User: The target is an ABM domain-containing protein from Alphaproteobacteria: MSRKPVVRMAELEIDPDTLETYRALLTEEIEASLALEDGVLSLSAVSIRDNPNRIRILEVYADQEAYEAHLRTPHFLKYKNQTAHMVTSLTLIEVDPIAMRAKP

The starting binder is a nanobody, numbered sequentially along its chain: EVQLVESGGGLVQPGGSLRLSCAASGFTDDDPYESWVRQAPGKGLEWVATINEAIGTIDYVDSVKGRFTISRDNAKKSLYLQMNSLRAEDTAVYYCAKYDYLGDDKFKFYRGQGTLVTVSS

Computed backbone of the complex, before any changes:
């Protein structure tokens, strides 16, 4: 048995008219995911300076099973349902980590 | 060319019912995630309901739970919204919406032109 982390970079463009609501829903989803799912190792979301409707999320899951379970959680489904119409473009890129470190 | 075409809107009194339909065509993938969103006069878009048959979920915004039912006919590739016990605050243009996979890890969320529902005494 081996665990191979799933690492994804999400690149989103958000309708400017809904940006504030989108950011609140994203924050709620991220906090619930880390609080409730042992298999969600890290979710880091940022916006591009000077282009706040352009969002980047680095997502780290313990393995493929953890990623698939995340997609079925009530907090993820709430986020997806309530924000889908706000997202004008979404790209999901599988990435290989070079170095990922955080202080305790 | 992708198209979503809503129909079934109209004028109805409070407490009445309407059934909205959405026909989808031209999508490159038969994505099971489909939604209704609405826009009330002078307001932004609000999510109403989603059906995702791939994972077996149906969900509604709290203000419509128990009154609205989302459903899909897979053979006709049609999405429906049964709206009962309508209230004045349900007045809006209703849009069906669907993800489409564009290749190269990209997705786009499409919505149709909308159908107007007016709930008025």
């Amino acid at each position: 048995m081996s665990r191979k982390p799933v690492v994804r970079m999400a690149e989103l463009e958000i309708d400017p008219d809904t940006l504030e609501t989108y950011r609140a829903l994203l924050t709620e989803e991220i906090e619930a995911s880390l609080a409730l799912e042992d298999g969600v190792l890290s979710l880091s979301a940022v916006s591009i300076r000077d282009n706040p409707n352009r969002i980047r999320i680095l997502e780290v899951y313990a393995d493929q099973e953890a990623y698939e379970a995340h997609l079925r959680t009530p907090h993820f489904l709430k986020y997806k349902n309530q924000t889908a119409h706000m997202v004008t473009s979404l790209t999901l890129i599988e990435v290989d980590p070079i170095a990922m470190r955080a202080k305790p | 060319e992708v198209q979503l075409v809503e129909s079934g809107g109209g004028l109805v009194q409070p407490g009445g019912s309407l059934r909205l339909s959405c026909a989808a065509s031209g999508f490159t993938d038969d994505d099971p995630y489909e939604s209704w969103v609405r826009q009330a006069p002078g307001k932004g878009l609000e999510w109403v309901a989603t059906i995702n048959e791939a994972i077996g979920t149906i969900d509604y915004v709290d203000s419509v739970k128990g009154r609205f039912t989302i459903s899909r006919d897979n053979a006709k590739k049609s999405l429906y919204l049964q709206m009962n016990s309508l209230r004045a605050e349900d007045t809006a243009v209703y849009y069906c919406a669907k993800y489409d996979y564009l290749g190269d890890d990209k997705f786009k969320f499409y919505r149709g032109q909308g159908t107007l529902v007016t709930v008025s005494s």

Where do they meet?

Reply: The site combines a helical stretch of the target, including Leu77, Lys80, Asn81, Ala84 and His85, with its strand from Leu90 to Leu92. The binder's CDR3 loop pairs with that strand through backbone hydrogen bonds, while all three CDRs and part of the framework meet the helical stretch. All structures and outcomes here are computed predictions, unconfirmed by experiment.

User: What does p.Tyr99Phe + p.Asp105Phe in CDR3 do?

Reply: Predicted binding is greatly reduced. In the parent sequence, Tyr99 rests against target Lys80 and Ala84, and Asp105 pairs its backbone with target Leu92. With a hydroxyl removed and an acid swapped for a bulky ring, the candidate has no reliable placement, and neither replacement can be blamed alone.

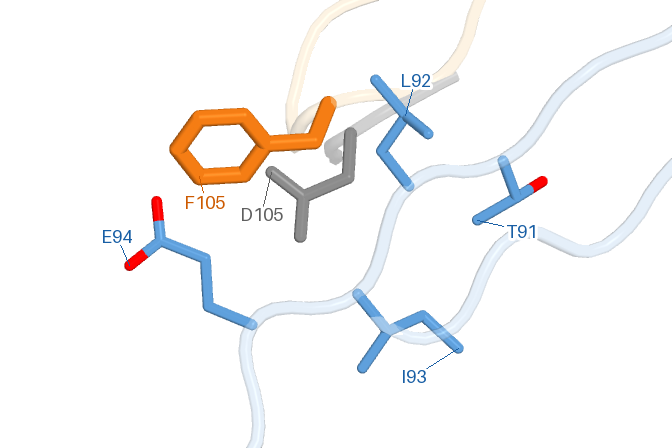
Binder p.Asp105Phe near target Thr91, Leu92, Ile93 and Glu94, with the old side chain gray, the new one orange and target residues blue. Here and below, any dashes link polar atoms that lie close in one sampled model; a bond that most other predictions lack is treated as absent in the text.

User: And p.Asp104Asn + p.Asp105Gly?

Reply: This pair is expected to help, and the candidate becomes the parent sequence. Gly105 gives up packing against target Leu92 but keeps the backbone hydrogen bond. Binder position 104 still only grazes the strand, and binder Tyr33 gains contact with target Ala84. Shedding two negative charges or giving the loop more freedom may explain the gain.

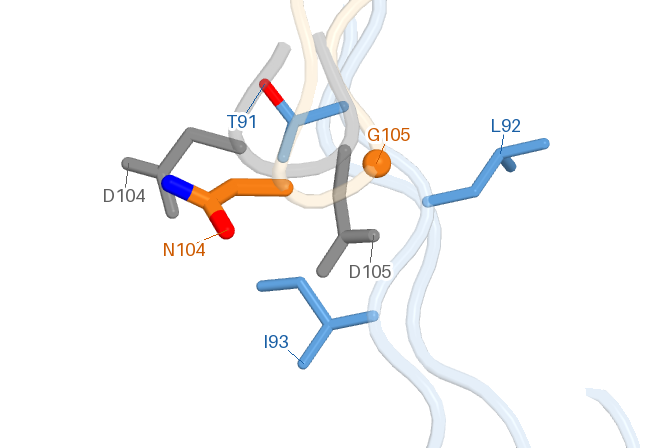
Binder p.Asp104Asn + p.Asp105Gly beside target Thr91, Leu92 and Ile93.

User: How does p.Gly105Phe + p.Lys108Ser fare?

Reply: It underperforms badly in silico. Gly105 bonds to the backbone of target Leu92, whereas Lys108 hardly reaches target Thr88. No dependable complex emerges after the change. A large ring may disturb the strand pairing, though the serine could also matter.

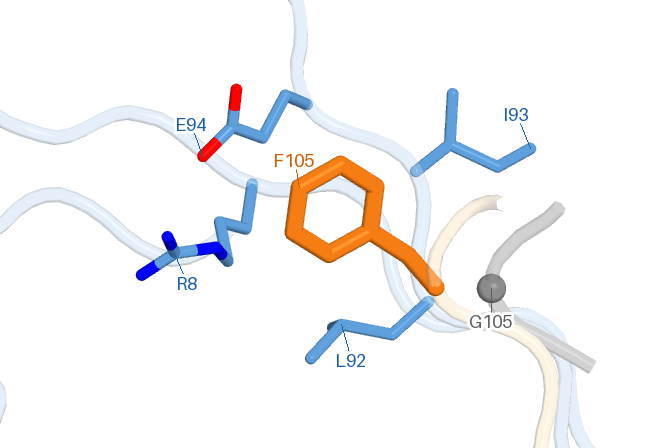
Binder p.Gly105Phe with target Arg8, Leu92, Ile93 and Glu94.

User: What about p.Tyr99Met + p.Lys106Tyr?

Reply: This is a far poorer predicted binder. In the parent sequence, Tyr99 meets target Lys80 and Lys106 lies against target Thr91. One position loses a ring and the other gains one, but the candidate's position is too uncertain to show what either does.

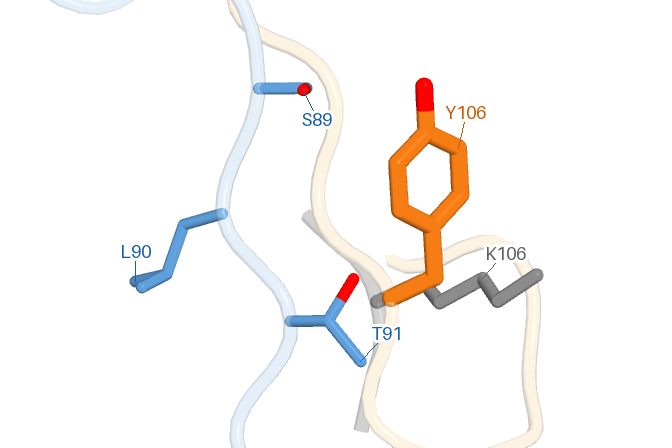
Binder p.Lys106Tyr near target Ser89, Leu90 and Thr91.

User: What happens with p.Phe107Asn + p.Lys108Asn?

Reply: The pair is expected to hurt severely. Phe107 bonds to the backbone of target Leu90 and covers both that leucine and Leu92, while Lys108 is peripheral. The candidate finds no convincing fit, plausibly because a small polar asparagine cannot replace a ring against two leucines.

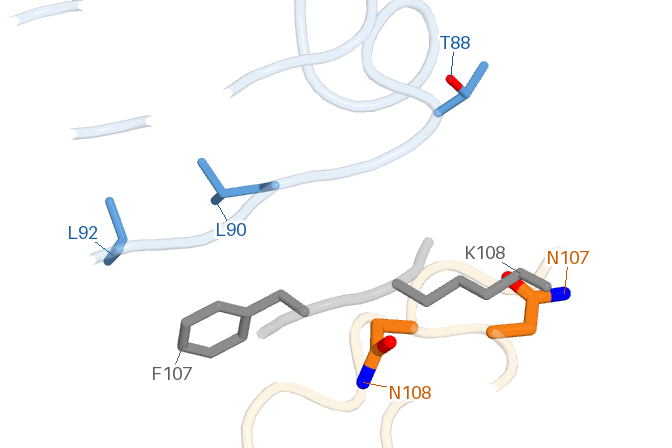
Binder p.Phe107Asn + p.Lys108Asn, overlaid on the parent's pose, with target Thr88, Leu90 and Leu92.

User: And p.Lys106Asn alone?

Reply: Predicted binding is sharply reduced. Lys106 lies against target Thr91, between the two binder residues that bond to the strand, and replacing it is enough to leave the complex uncertain. Its long hydrocarbon stem or its charge may matter, so its loss could also have contributed when p.Lys106Tyr was tried.

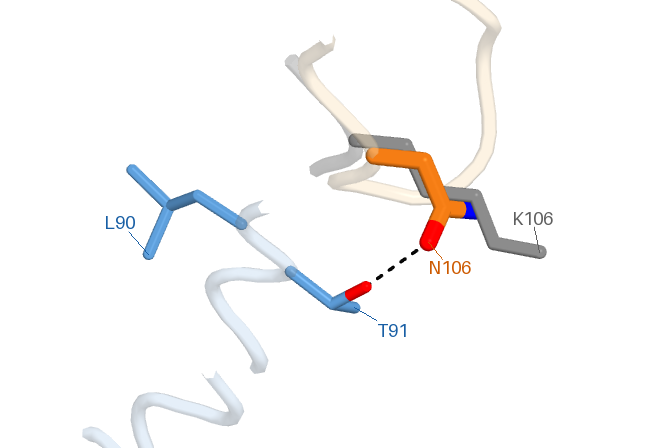
Binder p.Lys106Asn beside target Leu90 and Thr91.

User: What does p.Tyr99Trp + p.Phe107Trp do?

Reply: It outperforms the parent sequence by a wide margin in silico, and both replacements are carried forward. Where Tyr99 touched target Lys80, Trp99 reaches target Ala84, Val87 and Leu90. Trp107 keeps the backbone bond to target Leu90 and the packing against Leu90 and Leu92. The larger rings probably cover this hydrophobic patch between helix and strand more fully, although their separate contributions are unknown.

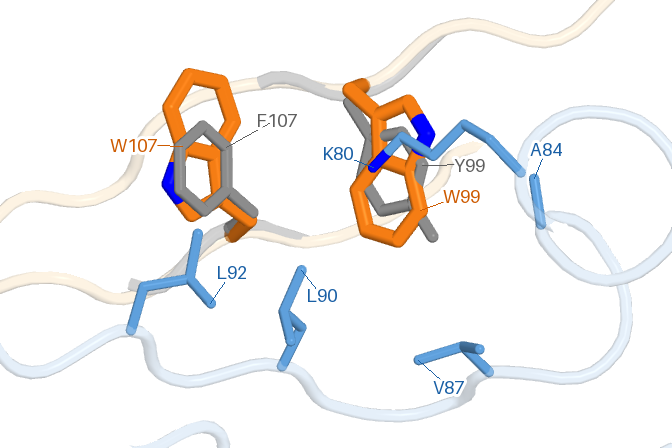
Binder p.Tyr99Trp + p.Phe107Trp with target Lys80, Ala84, Val87, Leu90 and Leu92.

User: How about p.Thr50Leu + p.Phe109Tyr?

Reply: The result is a much poorer predicted binder. Thr50 in CDR2 hydrogen-bonds to target Asn81, and Phe109 in CDR3 sits against target Ala84 and His85. Leucine's side chain cannot make that bond, and tyrosine adds a hydroxyl to the ring. Without a trustworthy pose, this candidate cannot tell those effects apart.

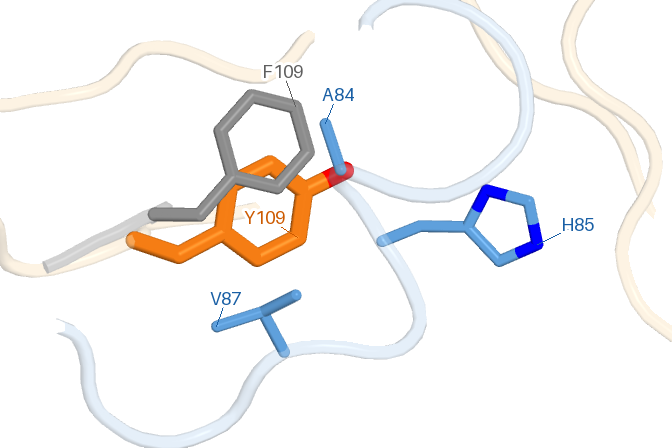
Binder p.Phe109Tyr, overlaid on the parent's pose, with target Ala84, His85 and Val87.

User: And p.Trp99Ile + p.Gly105Val?

Reply: These are expected to hurt greatly. Isoleucine offers less surface than Trp99 to target Ala84, Val87 and Leu90, and valine restricts the backbone where Gly105 pairs with target Leu92. Either could explain why the binder has no settled placement.

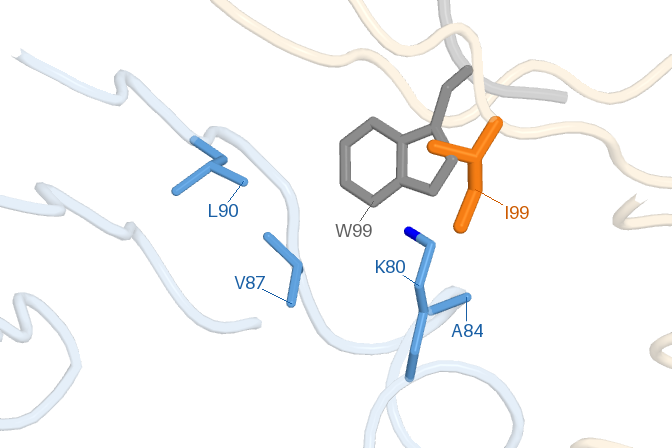
Binder p.Trp99Ile near target Lys80, Ala84, Val87 and Leu90.

User: What comes of p.Ile55Asp + p.Trp99Val?

Reply: Predicted binding is much reduced. Ile55 in CDR2 touches target Arg72 and Trp99 covers the hydrophobic patch, but neither replacement holds a steady contact. Binder Thr50 also loses its bond to target Asn81. Binder Phe109 leaves target Ala84 and His85 for Val87 and a backbone bond with Thr88, while binder Val37 meets target His85. This suggests a shifted interface whose new contacts do not repay the losses.

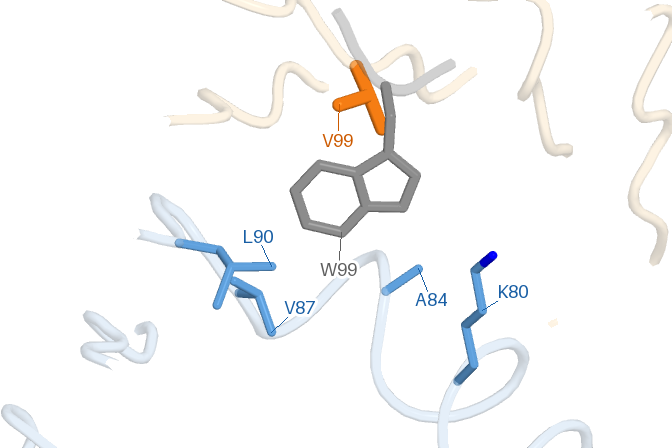
Binder p.Trp99Val near target Lys80, Ala84, Val87 and Leu90.

User: What about p.Trp99Phe + p.Gly105Ile?

Reply: It underperforms heavily in silico, with no reliable bound arrangement. Phenylalanine remains aromatic but may span the target's hydrophobic patch less well than Trp99. Isoleucine again puts a branched side chain opposite target Leu92, so the smaller ring is not necessarily the cause.

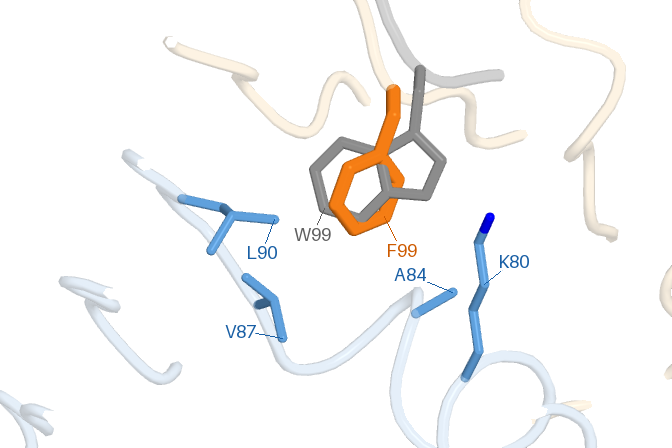
Binder p.Trp99Phe near target Lys80, Ala84, Val87 and Leu90.

User: How does p.Asp59Asn + p.Trp107Gly fare?

Reply: It makes a far poorer predicted binder. Asp59 in CDR2 only brushes target Leu77 and Asn81, whereas Trp107 lies across target Leu90 and Leu92. The new contacts cannot be read with confidence, but deleting the whole ring seems the likelier cause.

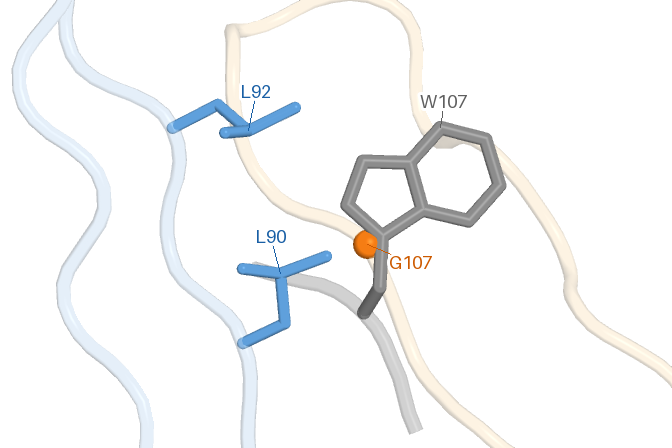
Binder p.Trp107Gly beside target Leu90 and Leu92.

User: And p.Tyr33Asp in CDR1?

Reply: Predicted binding is improved, and this becomes the parent sequence. Tyr33 lay against target Lys80 and hydrogen-bonded to its backbone and to target Asn81. Asp33 trades those contacts for a salt bridge with Lys80, and the binder's unchanged Asp31 now forms one too. Matching the lysine's positive charge appears to be worth more than covering it with a ring.

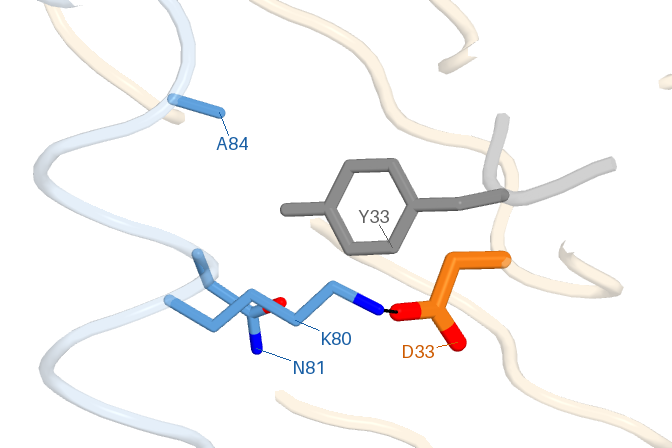
Binder p.Tyr33Asp with target Lys80, Asn81 and Ala84.

User: What does p.Phe109Arg do?

Reply: It is expected to hurt. Arg109 keeps phenylalanine's contact with target Ala84 but loses His85. The bridge from binder Asp31 to target Lys80 also goes, as does the contact of binder Trp99 with target Ala84. A ring here may steady neighbouring contacts better than a flexible, charged chain.

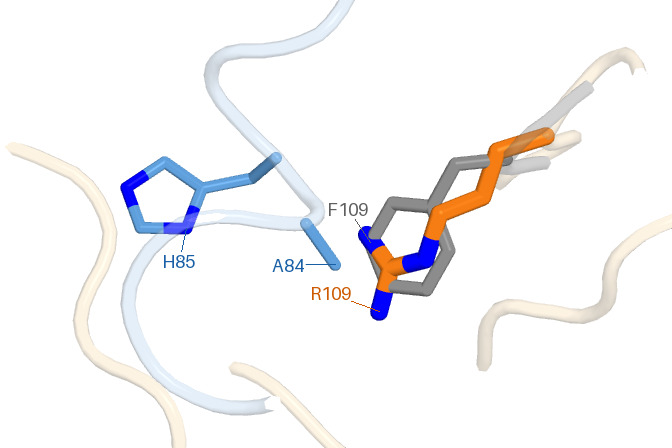
Binder p.Phe109Arg beside target Ala84 and His85.

User: What about p.Ile55Val?

Reply: Predicted binding is essentially unchanged, so the parent sequence stays. Ile55 touches target Arg72 and Leu77, while the shorter valine makes no lasting contact. Those contacts apparently contribute little.

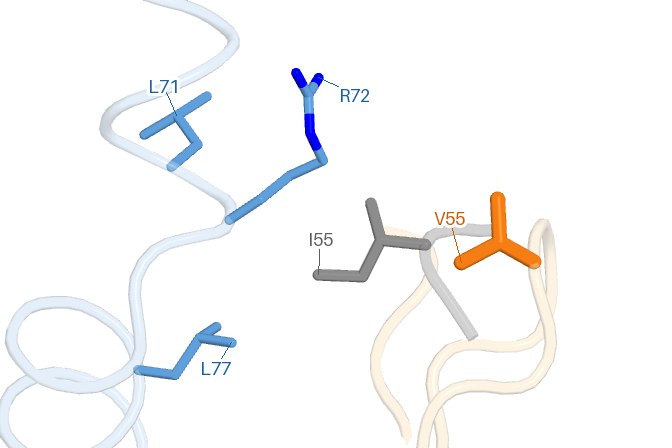
Binder p.Ile55Val near target Leu71, Arg72 and Leu77.

User: And p.Thr57Tyr in CDR2?

Reply: It performs about equally in silico and is not kept. Tyr57 preserves threonine's contact with target Leu77 and adds a hydrogen bond to target Asn81. The contacts do not explain why that brings no gain.

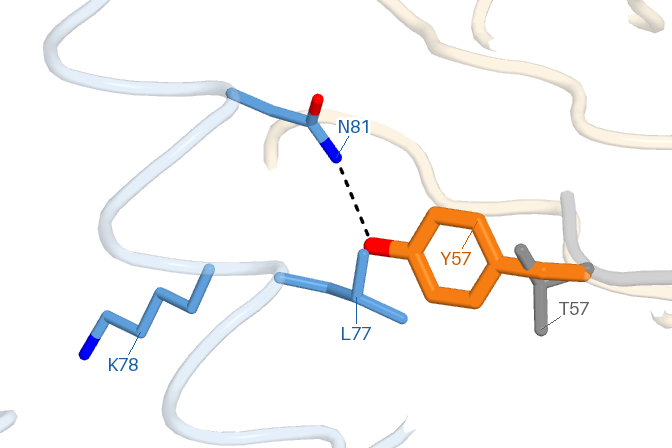
Binder p.Thr57Tyr with target Leu77, Lys78 and Asn81.

User: What does p.Phe109Tyr do by itself?

Reply: It is expected to make little difference, and Phe109 stays. Both rings rest against target Ala84 and His85. This points to p.Thr50Leu as the damaging half of the earlier pair, although the parent sequence has since changed at position 33.

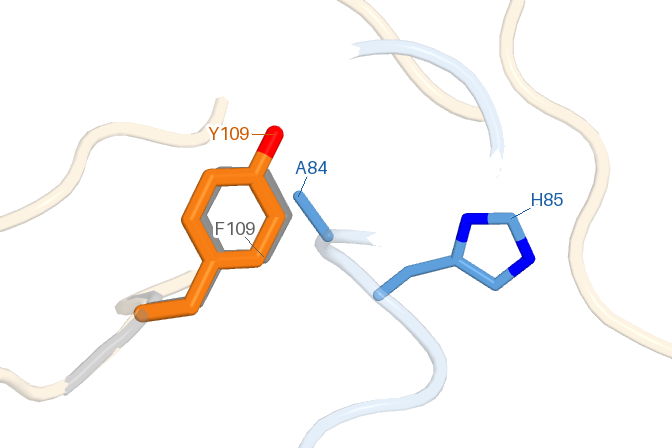
Binder p.Phe109Tyr beside target Ala84 and His85.

User: Which design is best overall?

Reply: The one carrying p.Tyr33Asp + p.Tyr99Trp + p.Asp104Asn + p.Asp105Gly + p.Phe107Trp. It is a far better predicted binder than the start, with a confidently modelled interface.

Its sequence is: EVQLVESGGGLVQPGGSLRLSCAASGFTDDDPDESWVRQAPGKGLEWVATINEAIGTIDYVDSVKGRFTISRDNAKKSLYLQMNSLRAEDTAVYYCAKWDYLGNGKWKFYRGQGTLVTVSS

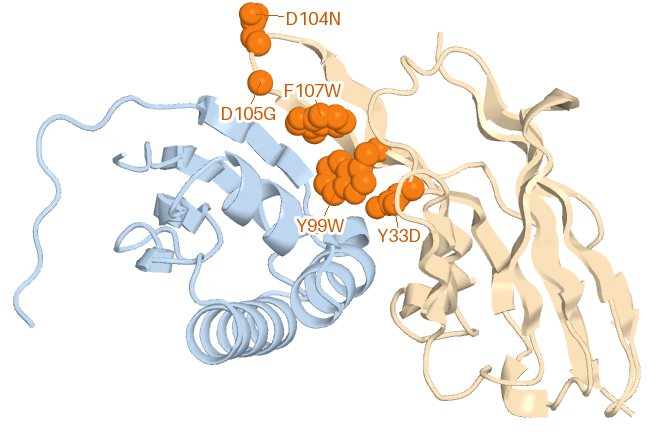
The whole final complex, with the target pale blue, the binder pale orange and side chains that differ from the start as orange spheres.

User: What does this target want from a binder?

Reply: The predictions favor large aromatic side chains over target Ala84, Val87, Leu90 and Leu92, best supplied here by tryptophans at binder positions 99 and 107 together. They also favor backbone pairing from binder positions 105 and 107 to the target strand, with Asn104 and Gly105 in the loop and Lys106 against target Thr91.

Along the helical stretch, they favor acids at binder positions 31 and 33 facing target Lys80, and phenylalanine or tyrosine at 109 against target Ala84 and His85. Binder Thr50 is probably worth keeping for its bond to target Asn81. Framework Leu45 and Trp47 also meet this stretch but are untested, while binder positions 55 and 57 show some tolerance.

The predictions argue against asparagine at binder position 106 and arginine at 109. Smaller side chains at 99 or 107, bulky or branched ones at 105, and leucine at 50 also look best avoided, though that evidence comes only from paired replacements.